The target was peptide deformylase from Rickettsia canadensis.

Target sequence: MSILPIVTAPDERLKQKSHRVLEVTDQTRKFMDDMLKTMYHEDAAGLAAVQVGILKRILVIDIKDHDPVERPKDFYPLFIVNPDIIDKSEELVTANEGCISVPRQRVEVARPESIKIKYLDYHNKQQELEANDWLARVIQHEYDHLEGKLMIDYLSSLKRDVVLRKLKKLKNNIV

Starting binder sequence: SVSERLAQFSPSYLRMMRKYLQKQAERALRRAKTKEERRAALFALNFTEESLLAAAEEFDRFSFFL

The two are predicted to dock like this:
Amino acid sequence: MSILPIVTAPDERLKQKSHRVLEVTDQTRKFMDDMLKTMYHEDAAGLAAVQVGILKRILVIDIKDHDPVERPKDFYPLFIVNPDIIDKSEELVTANEGCISVPRQRVEVARPESIKIKYLDYHNKQQELEANDWLARVIQHEYDHLEGKLMIDYLSSLKRDVVLRKLKKLKNNIV
Amino acid sequence: SVSERLAQFSPSYLRMMRKYLQKQAERALRRAKTKEERRAALFALNFTEESLLAAAEEFDRFSFFL
Repeated sequence: MSILPIVTAPDERLKQKSHRVLEVTDQTRKFMDDMLKTMYHEDAAGLAAVQVGILKRILVIDIKDHDPVERPKDFYPLFIVNPDIIDKSEELVTANEGCISVPRQRVEVARPESIKIKYLDYHNKQQELEANDWLARVIQHEYDHLEGKLMIDYLSSLKRDVVLRKLKKLKNNIV
Repeated sequence: SVSERLAQFSPSYLRMMRKYLQKQAERALRRAKTKEERRAALFALNFTEESLLAAAEEFDRFSFFL
């Protein structure tokens, strides 16, 4: 079990659509366990596989300490494979977001208040989940990564280009 | 002031934070086992602008690494 290296913008892999997984196997679970440890090491609410350089449709999420909803035992951590967003609320919430793959940047993003998703869990079982508020926001943030989207893509192209130049400079200055 | 700091957040974000506080207090009330715990939970249902600001700022920090 190991901490995986984080991919940061402007790495081209973050712009690519991740591929569906055929099924959740022991190898898939081993990888997801490494993702989870990496997520906790970074003190992040969620992580997409592309953020560790693997273009597979896999998310891990844990917001247990910030979720006021009563959940079943062992609901967190969430392992989400091949997610499909099948419903979204018309109501939007506008909140600030940050991302370990876009260091030192904060972006105000409007997103649906709630979503419904279908996915395969850690045990290769089909699940449906209705998520609201913070859980919905974190899922949508991570889902965007699987589509090759970053939170900075909600900015104007001028502002996004400024951010990308800052990030490129930051990478070059880390010798 | 508290009111000025709250105004820096979007209205929809503050609505979400009020829902968080309400749900948190309702859960505390369901779990209360003593008169003191029950009294505290009932008080929390009537959260102040100060507690709303504290929650809003905590979750703004939490959102640093989604």

All structures and effects on binding were computed rather than measured, each outcome resting on how the predicted interface was rated.

The first candidate changed binder Phe64 to Arg and was predicted to bind more tightly, becoming the baseline. This position in helix 4 kept its backbone hydrogen bond with target Cys99 but stopped resting against target Arg106. No contact was gained, so the contacts did not explain the improvement.

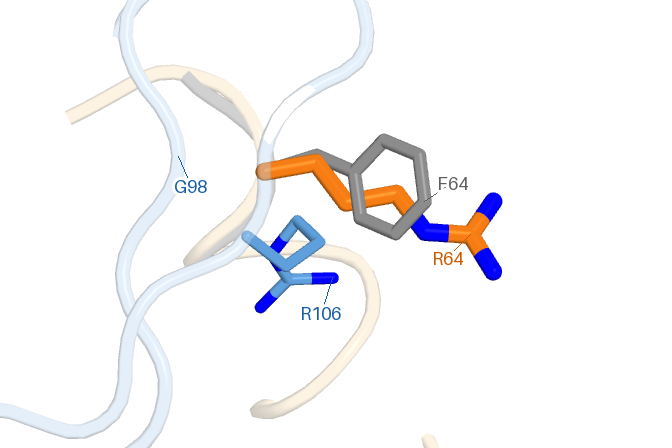
Phe64 to Arg, with the old side chain in gray, the new one in orange, and target Gly98 and Arg106 in blue. These views use one predicted model apiece and draw its polar contacts as dashes; the text follows the consensus of the predictions, so the two can differ.

Changing Phe62 to Thr, also in helix 4, gave a candidate predicted to bind more weakly, and the baseline stood. The phenyl ring had nestled among target Ala45, Ile63, His66 and Trp134, whereas threonine made only a hydrogen bond to His66. A small polar side chain probably could not replace the ring in this largely nonpolar pocket.

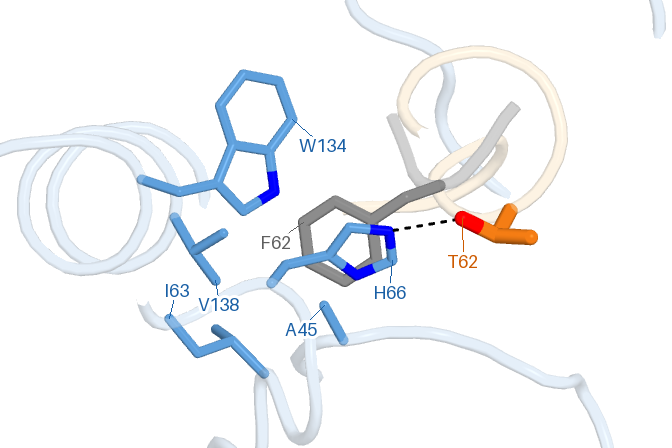
Phe62 to Thr, with target Ala45, Ile63, His66, Trp134 and Val138.

With Phe62 to Asn, the binder was predicted to bind far more weakly than the baseline, and the edit was discarded. The ring's contacts again disappeared, leaving a hydrogen bond from the binder backbone to target His66, and binder Tyr13 also lost touch with target Trp134. Both replacements suggested that the pocket needed hydrophobic bulk.

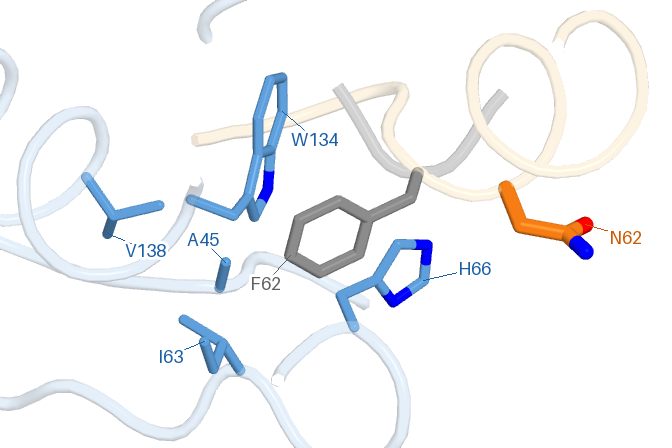
Phe62 to Asn, with target Ala45, Ile63, His66, Trp134 and Val138.

The next candidate combined Lys19 to Arg and Arg31 to His in helix 2. It was predicted to bind more tightly, and both edits entered the baseline. Arg19 kept the salt bridge to target Asp133 and exchanged target Glu113 for Glu91. His31 hydrogen-bonded to target Glu70, while binder Arg30 took over the salt bridge to that residue. The helix may thus have matched these acidic side chains better, although neither edit was tested alone.

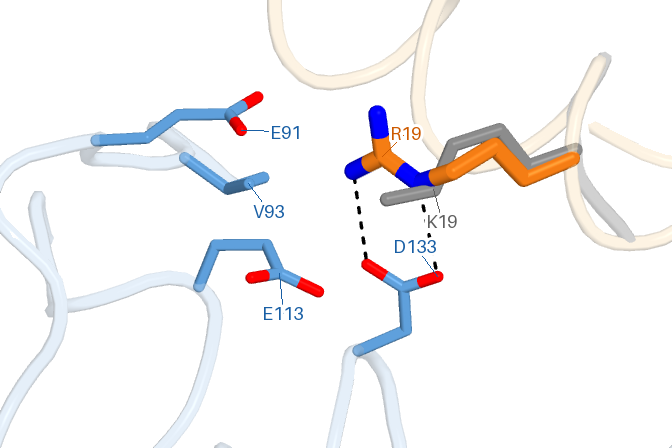
Lys19 to Arg, with target Glu91, Val93, Glu113 and Asp133.

Arg27 to His left predicted binding about the same and was not kept. The arginine, in helix 2, had lain against target Glu70, and histidine preserved that contact while adding a hydrogen bond. With binder Arg30 and His31 already engaging this glutamate, another polar partner perhaps had little to offer.

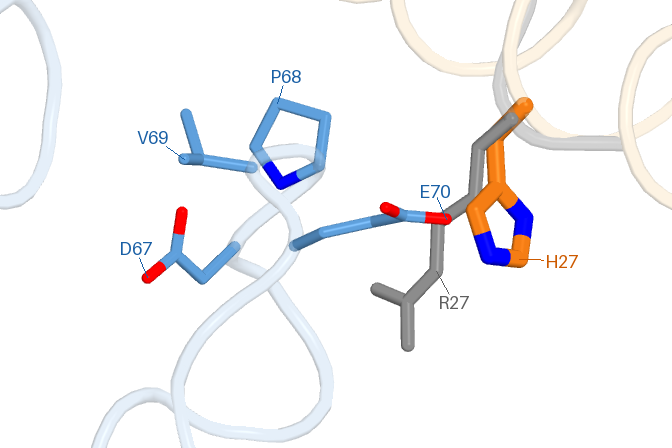
Arg27 to His, with target Asp67, Pro68, Val69 and Glu70.

A candidate pairing Gln24 to Met with Phe65 to Asn was predicted to bind about as tightly as the baseline, which was retained. In helix 2, Met24 settled against target Pro68, which the glutamine had only grazed. In the binder's C-terminal tail, Asn65 gave up the ring's contact with target Asp43 and hydrogen-bonded to the backbone of target Glu42. It still touched target Ala44 and Ile100 and kept the backbone bond with Ala45, suggesting that an aromatic ring was dispensable here.

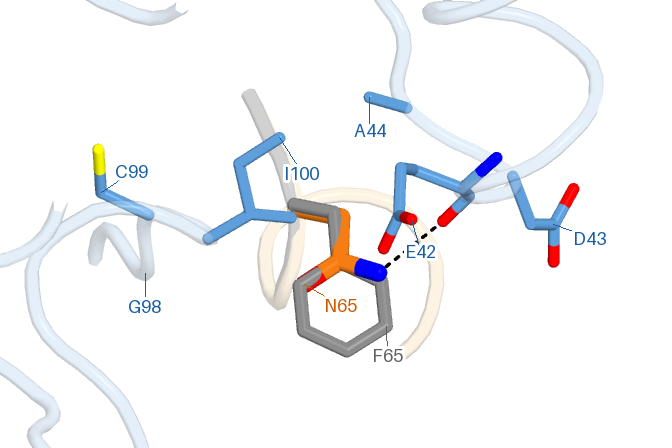
Phe65 to Asn, with target Glu42, Asp43, Ala44, Gly98, Cys99 and Ile100.

Tyr13 to Phe, Phe43 to Glu, Phe59 to His and Phe65 to Asn were then made together. This candidate was predicted to bind slightly more tightly, and all four edits passed into the baseline. Phe13, in helix 2, lay against target Ala95 and Trp134 as the tyrosine had, while position 43 in helix 3 had no lasting contact with the target before or after. His59, in helix 4, preserved the ring contacts with target His66 and Trp134 and added a hydrogen bond to the latter. Asn65 again reached the backbone of target Glu42. The new hydrogen bonds may have helped, but the small gain could not be assigned to any one edit.

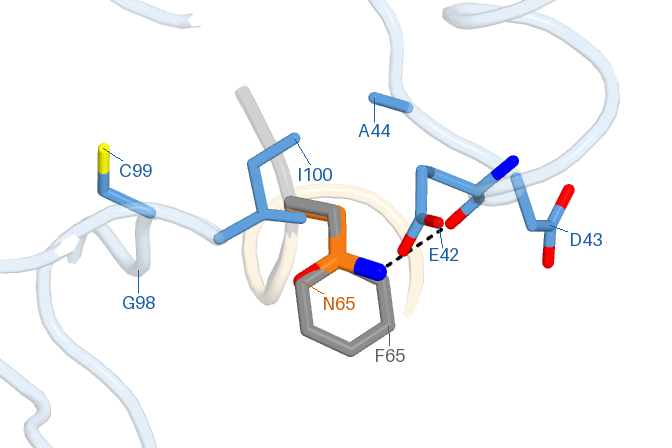
Phe65 to Asn, shown among target Glu42, Asp43, Ala44, Gly98, Cys99 and Ile100.

Ser63 to Glu produced a binder predicted to bind far more weakly, so serine stayed. From helix 4, it had hydrogen-bonded to target Arg106 and the backbone of Asn96 while touching Trp134. Glutamate formed a salt bridge with Arg106 but lost the Asn96 bond and the Trp134 contact, and binder Ser10 came away from target Thr94. The longer side chain probably fitted this confined site too poorly for a favorable charge to compensate.

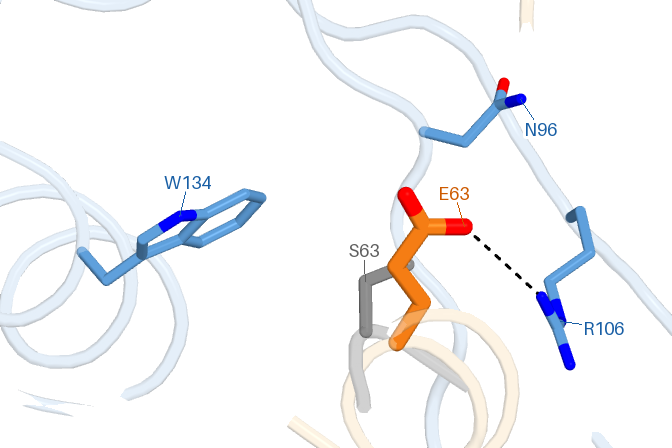
Ser63 to Glu, with target Asn96, Arg106 and Trp134.

Predicted binding was essentially unchanged by His31 to Tyr, and the baseline kept its histidine. Both rings leaned on target Glu70 and hydrogen-bonded to it, so either polar aromatic side chain seemed able to fill this role in helix 2.

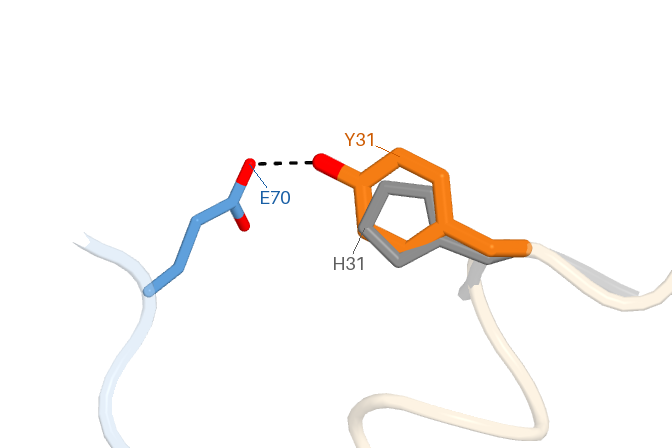
His31 to Tyr, with target Glu70.

Lys23 to His and Asp60 to Leu together made no appreciable difference to predicted binding and were not carried forward. His23, in helix 2, touched target Pro68 as lysine had. In helix 4, Leu60 lost the salt bridge with target Arg106 and replaced a hydrogen bond to target Asn96 with packing, while its backbone still bonded to Arg106. Either the aspartate's interactions mattered little, or gains elsewhere, including a salt bridge from binder Arg64 to target Asp43, offset their loss.

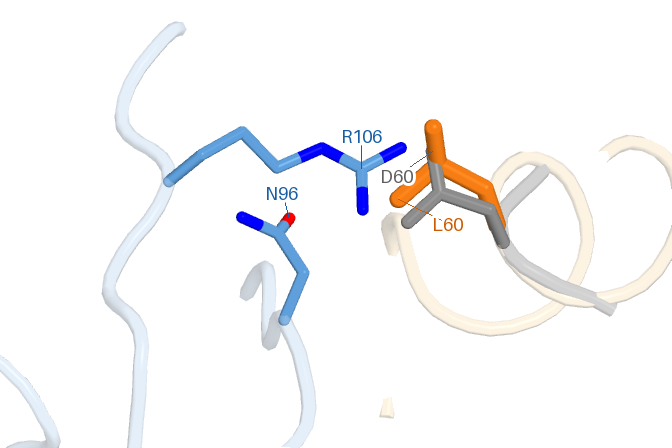
Asp60 to Leu, with target Asn96 and Arg106.

A candidate carrying His59 to Met, Arg64 to Thr, Asn65 to Trp and Leu66 to Lys was predicted to bind more weakly and was set aside. The binder's terminal leucine had sat among target Glu97, Trp134, Arg137 and His141, with backbone bonds to Gly46 and Gly98. Lysine lay elsewhere, forming a salt bridge with target Asp43 and backbone bonds with Cys99 and Ile100. Thr64 lost the bond to target Cys99, Trp65 only brushed target Asp43, and Met59 lacked the hydrogen bond to target Trp134. Displacement of the tail plausibly caused the decline, though no single edit could be blamed.

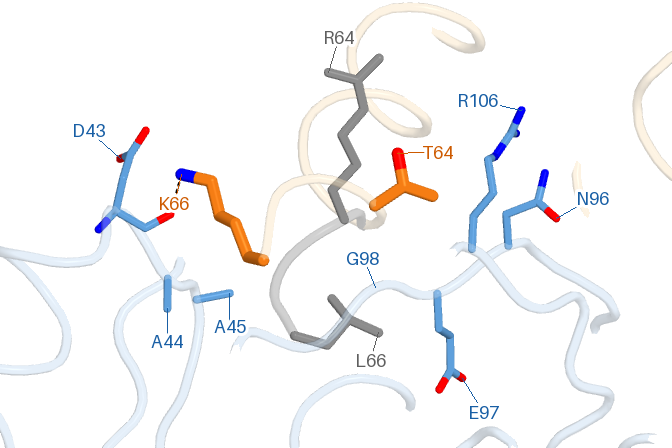
Leu66 to Lys and Arg64 to Thr, with the old binder overlaid on the new pose beside target Asp43, Ala44, Ala45, Asn96, Glu97, Gly98 and Arg106.

When His59 to Phe was combined with Leu66 to Tyr, the binder was predicted to bind far more weakly, and neither edit was kept. Tyrosine occupied the leucine's pocket, reaching target Val138 and hydrogen-bonding to Trp134, but lost the backbone bond with Gly46. Phe59 kept the histidine's packing without its hydrogen bond, and binder Phe13 and Met16 both parted from target Trp134. Because Phe59 had been tolerated in earlier baselines, crowding by tyrosine was the likelier cause, although that edit was not isolated.

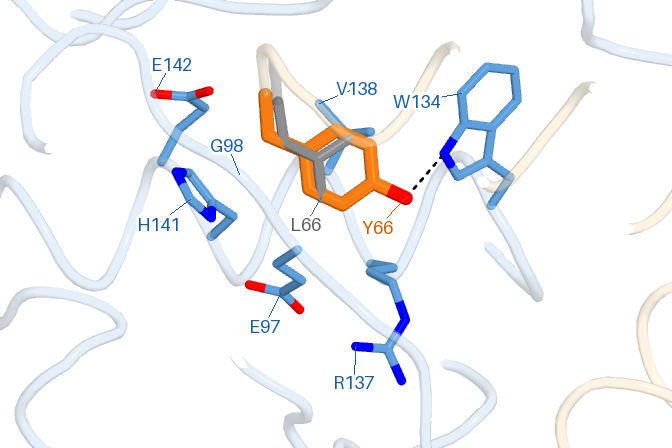
Leu66 to Tyr, with target Glu97, Gly98, Trp134, Arg137, Val138, His141 and Glu142.

Ser12 to Leu, near the start of helix 2, yielded a candidate predicted to bind far more weakly, leaving the baseline in place. Serine had touched target Val93 and hydrogen-bonded to the backbone of Thr94. Leucine merely rested against Thr94, and binder Ser10 lost its own hold on that residue. New bonds from binder Phe13 and Arg15 to the same stretch of target did not compensate, suggesting that this strand was best met by a small side chain with a hydroxyl.

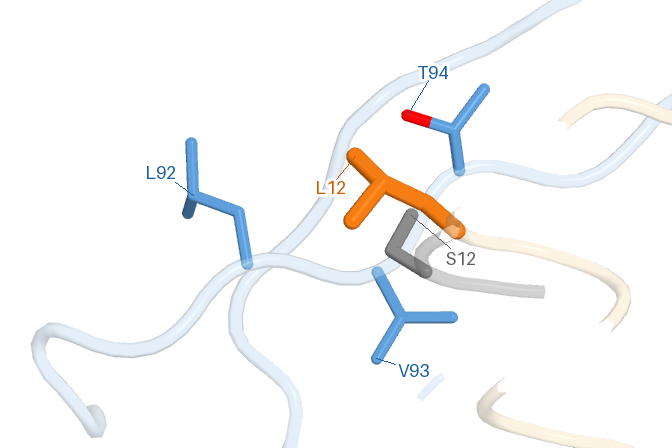
Ser12 to Leu, with target Leu92, Val93 and Thr94.

With Lys23 to Arg and Arg64 to Gln, the binder was predicted to bind about as tightly as before, and the edits were not adopted. Arg23 stayed against target Pro68 and added a salt bridge to Asp133. Gln64 kept the backbone bond with target Cys99 but no longer touched Arg106. The two effects may each have been small, or may have cancelled.

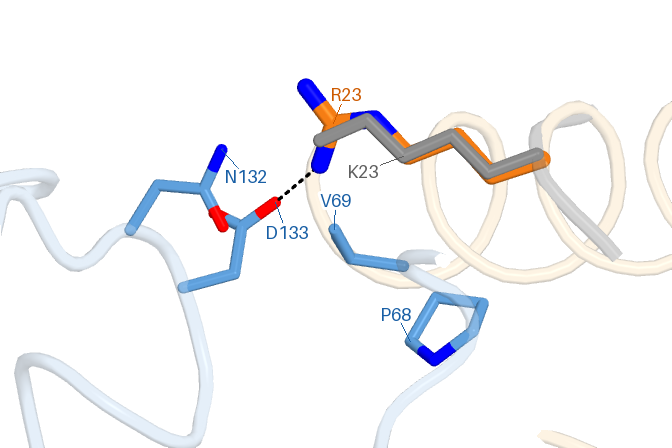
Lys23 to Arg, with target Pro68, Val69, Asn132 and Asp133.

The best design overall therefore carried Tyr13 to Phe, Lys19 to Arg, Arg31 to His, Phe43 to Glu, Phe59 to His, Phe64 to Arg and Phe65 to Asn. It was predicted to bind far more tightly than the starting binder, and its interface was modelled with confidence.

Final binder sequence: SVSERLAQFSPSFLRMMRRYLQKQAERALRHAKTKEERRAALEALNFTEESLLAAAEEHDRFSRNL

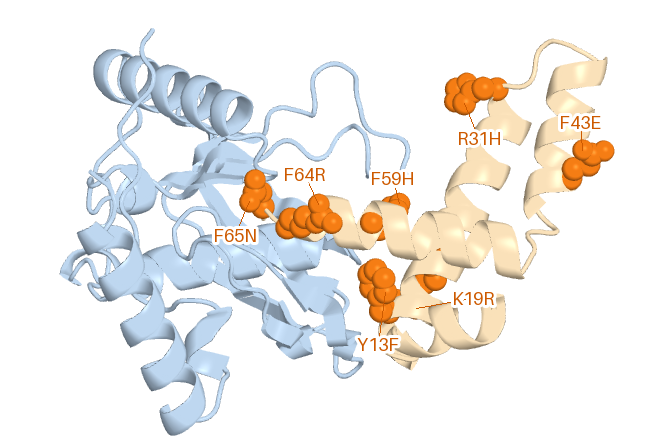
The whole final complex, with the target in pale blue, the binder in pale orange and the side chains that differ from the start as orange spheres.

Taken together, the predictions favored a binder anchored by helix 4 and its tail, with a large hydrophobic ring at position 62, a small hydrogen-bonding serine at 63 and probably leucine at 66, where the backbone could pair with target Gly46 and Gly98. Arginine was preferred to phenylalanine at 64, while 65 accepted asparagine or phenylalanine. Binder Phe13, Met16 and His59 completed the packing around target Trp134. Along helix 2, the predictions favored serine at 12 against the target strand, and basic or hydrogen-bonding side chains at 19, 30 and 31 facing target Glu91, Asp133 and Glu70. They disfavored small polar residues at 62, glutamate at 63, leucine at 12, and combinations placing lysine or tyrosine at 66, even where these edits brought new salt bridges or hydrogen bonds.